A nanobody against the ribonuclease P protein component of a Flavobacteriales bacterium

Target sequence: MSKHTFGKSHRLKSKKQIEWLFVEGNSFIEFPLRVVWLCTEATESSVQIAFSISKKSLPKAVHRNHVKRLLRDSYRRQNQALKSMVHEKGKQLQMMFIFLDKQLWKYHDLDNKISVTLKRLQEEL

Starting nanobody: QVQLQESGGGLVQPGGSLRLSCAASGFTENLYLYRWYRQAPGEEREFVAFIDSLLDSTNYADSVKGRFTISRDNGKNTLYLQMNSLKPEDTAVYFCVAIDYDNNKSWGQGTQVTVSS

Computed backbone of the complex, before any changes:
């Protein structure tokens, strides 16, 4: 059984990289998620993602960390089709998933929403 | 459909100020990203500033930080760009853009800003 890890190469970490994403990227809402994404040509394909939950949405850090963990786990489980498509098209994909709701969601409901969101992203690429 | 109309452009001396307006009409309820772009003759269109009404955030191109301020009057569906300390390199046609939840973009026609002595 292969290990599904969320490694450093899959993370969108740079402040400048994130600013670039918001400046040049595209965006859609699949409530409770806002997706900001930028797809560019690349000699080596890659998919990088960041997850964000504002203090405005969830004031308590423990709740934000909980939601972030659920989003990461769900994405990690379901990202293979998207990663394959980006590789086949010879592209680099940078994304941010932003949780907009003020209430915690159960894993199953977030997992379903991630599934729908990833399918929609593939239609946009 | 969304229609955007820019105004407030003109001729101004270096160091001067202008305020651009962009009035939105039509189906405006799903708009949440508002941007200004500019294009000088013979150059590609470049980003100037955005305001994101879902995240309550703004961002500016490095070339205009500290001199330009983007803002919005939600009651009037109007986007503004306050431009201070204008320089000759700010000379361009300025365009506003509104973006909805589905990434549909509506562009204005543009307004000319000319900075020269």

The site comprised a target helix bearing Phe22 and Val23, the strand from Asn26 to Ile29, and nearby Arg34 and Ile98, with Lys56 and Arg120 offering further positive charge. Numbering is sequential along each chain, without an antibody scheme. All structures and effects on binding are a model's estimates, not measurements. Each candidate was compared with the reference, the best design up to that point.

With p.Leu33Val in CDR1, the first candidate was predicted to underperform the reference badly. Leu33 had only grazed target Arg34, and the variant could not be placed reliably. So faint a contact hardly explains the loss; leucine may have supported the loop's shape.

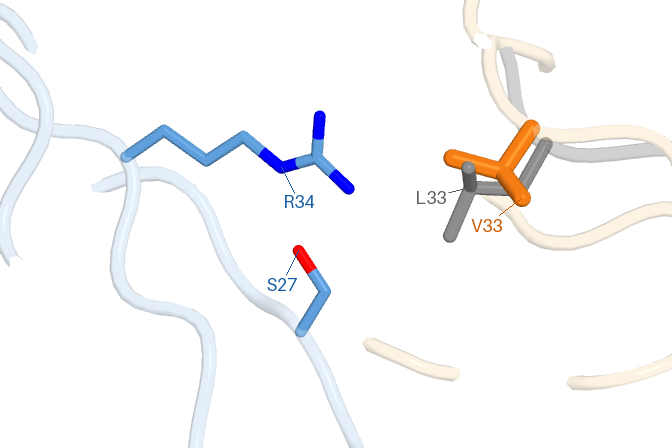
The p.Leu33Val change near target Ser27 and Arg34, with the old side chain gray, the new one orange and target residues blue. In every panel, a dashed line is a polar contact in that particular model; only those that persist from model to model count as bonds in the text.

Predicted binding after p.Ile99Asn in CDR3 was reduced. Ile99 had no consistent target contact, and the variant's placement was uncertain. Perhaps a polar amide disturbed packing within the nanobody.

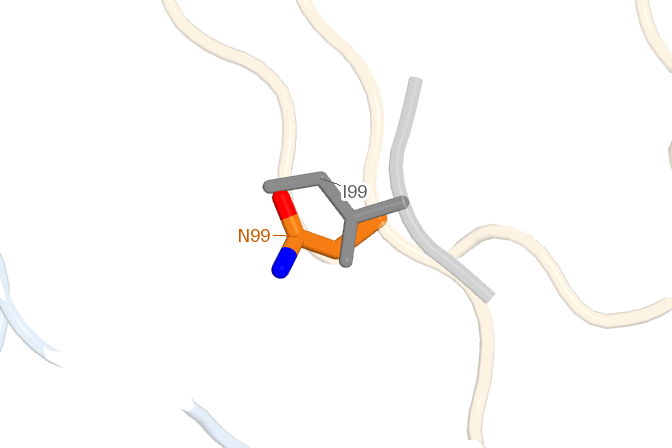
The p.Ile99Asn change, with no target residue close enough to draw.

What p.Asp56Ser did in CDR2 was reduce the computed binding. Asp56 had formed a salt bridge with target Lys56, which the short, neutral serine only brushed. The missing charge was the likely cost.

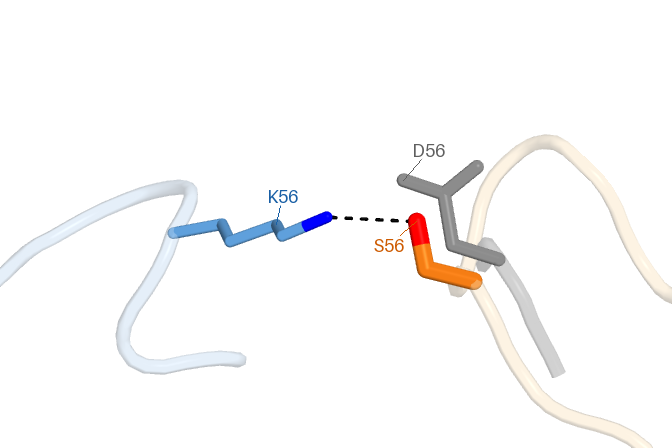
The p.Asp56Ser change beside target Lys56.

Given p.Lys105Leu in CDR3, expected binding dropped. Lys105 had hydrogen-bonded to target Asn26, something a leucine side chain cannot do, although no dependable arrangement emerged to confirm that explanation.

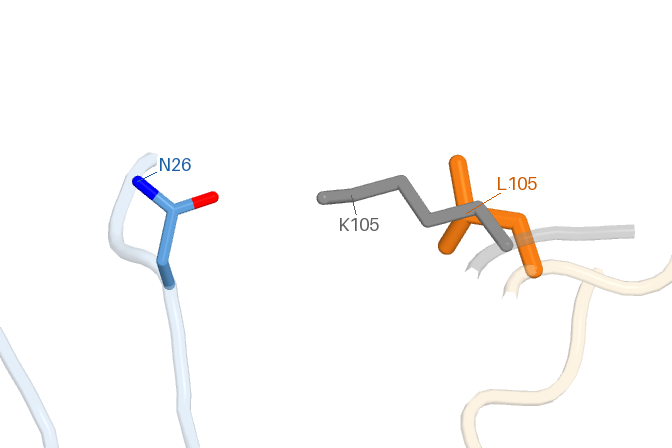
The p.Lys105Leu change beside target Asn26.

Under p.Arg35Leu in CDR1, with p.Phe50Tyr and p.Leu55Glu in CDR2, the modelled interface became much weaker. Binder Arg35 had hydrogen-bonded to the backbone of target Phe22 and Val23, Phe50 had packed against both, and Leu55 had lain against Phe22 and Ile98. Removing a donor and adding polarity at a greasy patch could each have hurt, but the complex was too uncertain to interpret and no change could be singled out.

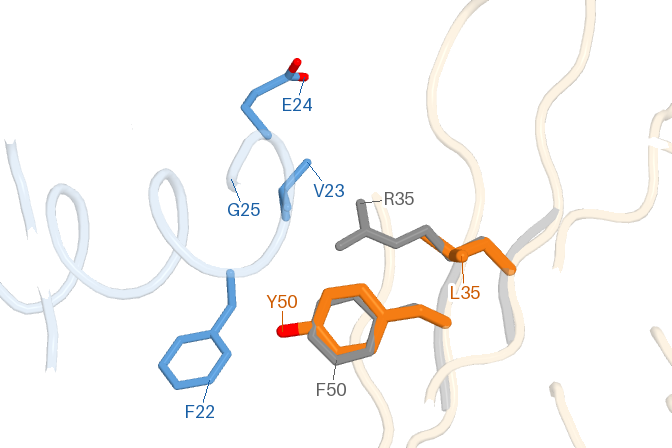
The p.Phe50Tyr and p.Arg35Leu changes, laid onto the earlier design's pose, near target Phe22, Val23, Glu24 and Gly25.

Once the binder acquired p.Tyr32Lys and p.Arg35Val in CDR1, plus p.Lys105His, the complex was predicted to be less stable. Tyr32 had hydrogen-bonded to target Ser27 and rested on Ile29 and Arg34, while binder Arg35 and Lys105 had supplied the hydrogen bonds already described. With three contacting residues replaced and no trustworthy structure, the cause remained open.

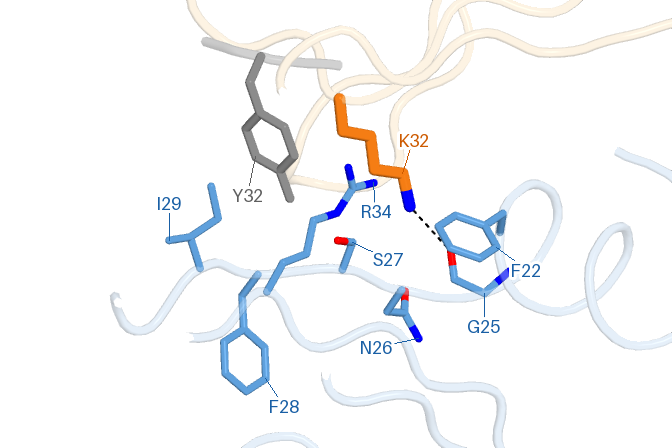
The p.Tyr32Lys change among target residues including Ser27, Ile29 and Arg34.

With p.Tyr101Lys in CDR3, the candidate was expected to outbind the reference. Lysine kept both of tyrosine's contacts with target Ile29: a backbone-to-backbone hydrogen bond, which needs no particular side chain, and packing, which its methylenes could supply. Binder Arg35 also gained a hydrogen bond to the backbone of target Gly25, suggesting that the nanobody had settled a little differently. This became the reference.

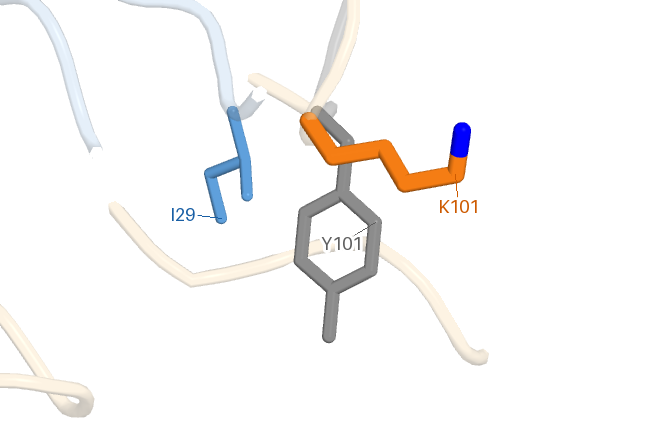
The p.Tyr101Lys change beside target Ile29.

Computed binding after p.Leu55Tyr was reduced. Tyrosine retained leucine's packing on target Phe22 and Ile98 and added a hydrogen bond to target Ser52. The contacts therefore did not explain the decline, though the larger ring may have fitted less comfortably.

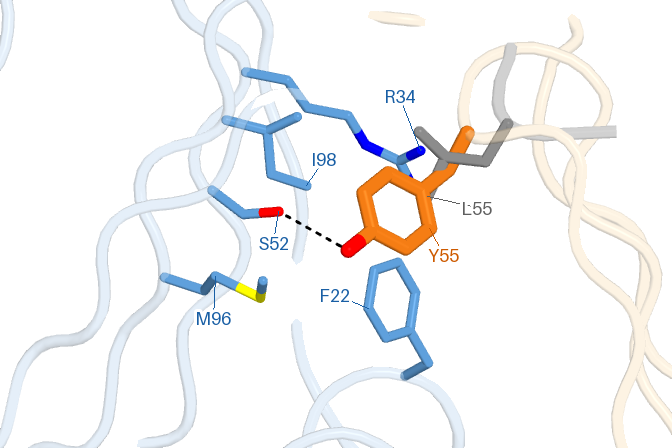
The p.Leu55Tyr change near target Phe22, Ser52 and Ile98.

The predicted effect of p.Arg35Tyr was to reduce binding. Arginine had hydrogen-bonded to the backbone of target Phe22, Val23 and Gly25 and leaned on Glu24; tyrosine kept only the Phe22 bond. One hydroxyl apparently could not replace a guanidinium group's several donors, even though binder Leu54 gained packing on target Leu100.

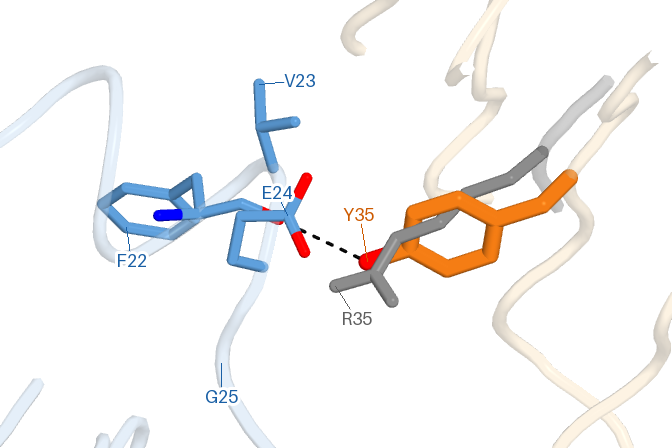
The p.Arg35Tyr change beside target Phe22, Val23, Glu24 and Gly25.

Given p.Phe50His, together with p.Asp100Gly and p.Asn103Tyr in CDR3, modelled binding dropped steeply. Phe50 had covered target Phe22 and Val23, Asp100 had skimmed Ser27, and Asn103 had packed against and hydrogen-bonded to Asn26 and Ser27. The variant found no convincing placement. Poorer hydrophobic packing, a looser loop and crowding at the strand were all plausible, but inseparable.

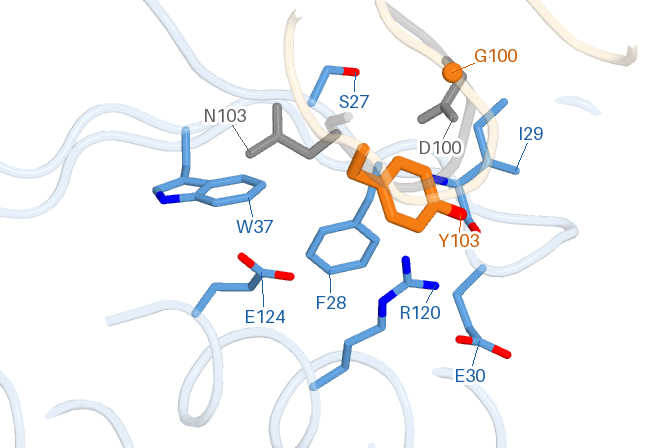
The p.Asn103Tyr and p.Asp100Gly changes, laid onto the earlier design's pose, near target Ser27, Phe28, Ile29 and Arg120.

Under p.Leu54Ile in CDR2, the predicted interface became stronger. Leucine had packed on target Ile29, whereas isoleucine made only glancing contact with Ile29, Arg34 and Leu100. That offered no obvious reason for the gain, although branching nearer the backbone may have suited the loop. The change was carried forward alongside Lys101.

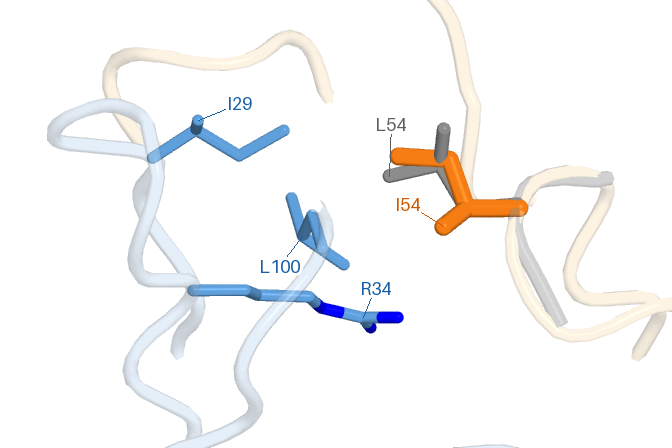
The p.Leu54Ile change near target Ile29, Arg34 and Leu100.

When CDR1 acquired p.Asn30Ser, p.Tyr32Ile and p.Tyr34Leu, the complex was computed to be more stable. Binder positions 30 and 34 had no persistent target contact before or after. Ile32 kept the packing on target Ile29 but gave up tyrosine's contacts with Ser27 and Arg34. Meanwhile binder Arg35 gained packing on target Val23, and Ile54 on target Arg34. Smaller side chains may have allowed closer seating, but none could be credited individually. All three entered the reference.

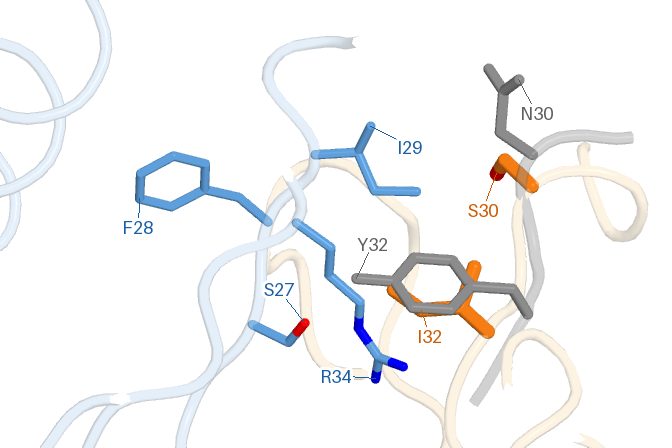
The p.Tyr32Ile and p.Asn30Ser changes near target Ser27, Phe28, Ile29 and Arg34.

With p.Arg35Gln, the candidate was predicted to fall far short of the reference. Glutamine lost all three hydrogen bonds to the target backbone and merely brushed Val23. Binder Ile54 lost its packing on target Arg34, and Asn103 replaced Lys105 in bonding to target Asn26. Polarity alone seemed insufficient here without arginine's reach and charged, multiple donors.

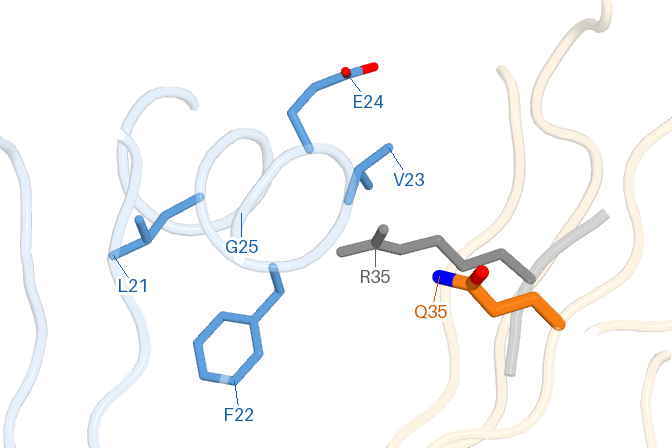
The p.Arg35Gln change beside the target stretch from Leu21 to Gly25.

Expected binding after p.Ser57Arg in CDR2 was essentially unchanged. Serine had made no regular target contact, and arginine only grazed target Phe22, consistent with a peripheral position. The change was not kept.

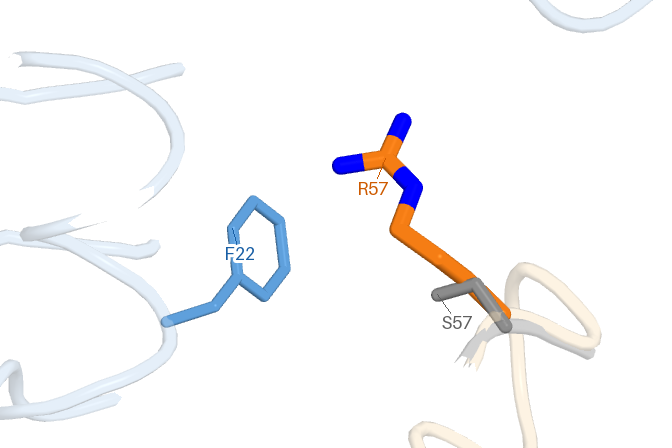
The p.Ser57Arg change near target Phe22.

What p.Leu33Ser, p.Arg35Leu and p.Ile99Thr did together was sharply reduce predicted binding. Binder positions 33 and 99 lost their light target contacts, and Leu35, unable to supply arginine's hydrogen bonds, only skimmed target Val23. Binder Ile32, Tyr37 and Lys105 lost their holds on target Ile29, Val23 and Asn26, respectively. New contacts from binder Asn59 to target Glu19 and Asn103 to Asn26 evidently did not compensate. Other substitutions at each position had already fared poorly alone, so all three may have contributed.

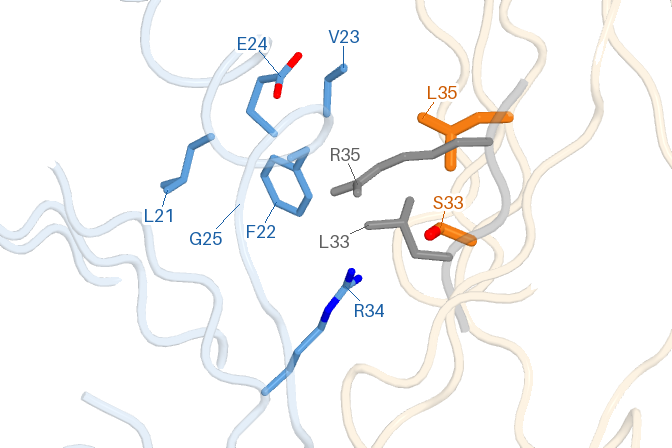
The p.Arg35Leu and p.Leu33Ser changes near target Phe22, Val23, Gly25 and Arg34.

The best design overall carried p.Asn30Ser, p.Tyr32Ile, p.Tyr34Leu, p.Leu54Ile and p.Tyr101Lys. It was predicted to bind far better than the starting nanobody, with a confidently modelled interface.

Final nanobody: QVQLQESGGGLVQPGGSLRLSCAASGFTESLILLRWYRQAPGEEREFVAFIDSILDSTNYADSVKGRFTISRDNGKNTLYLQMNSLKPEDTAVYFCVAIDKDNNKSWGQGTQVTVSS

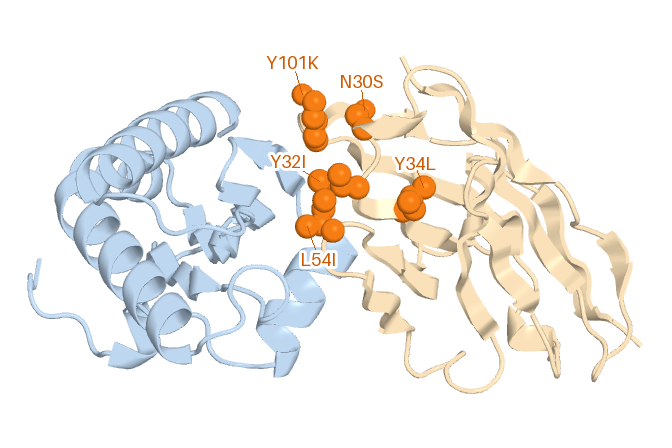
The final complex, with the target pale blue, the binder pale orange and side chains differing from the start as orange spheres.

For this target, the predictions favored arginine at binder position 35, bonding to the backbone of target Phe22, Val23 and Gly25; every candidate replacing it did worse. Around it, the best design covered target Phe22, Val23 and Ile98 with hydrophobic Phe47, Phe50 and Leu55, while framework Tyr37 bonded to the Val23 backbone. Along the target strand, binder Lys101 and Asn103 made backbone hydrogen bonds, Ile32 packed on Ile29, and Lys105 bonded to Asn26. Aromatic rings were unnecessary at binder positions 32 and 101, and isoleucine was preferred to leucine at 54. Binder aspartates 52, 56 and 102 met target Arg34, Lys56 and Arg120, though only Asp56 was tested. The predictions argued against removing that charge, putting leucine at 105 or tyrosine at 55, and disturbing binder Leu33 or Ile99, despite how little those two touched the target.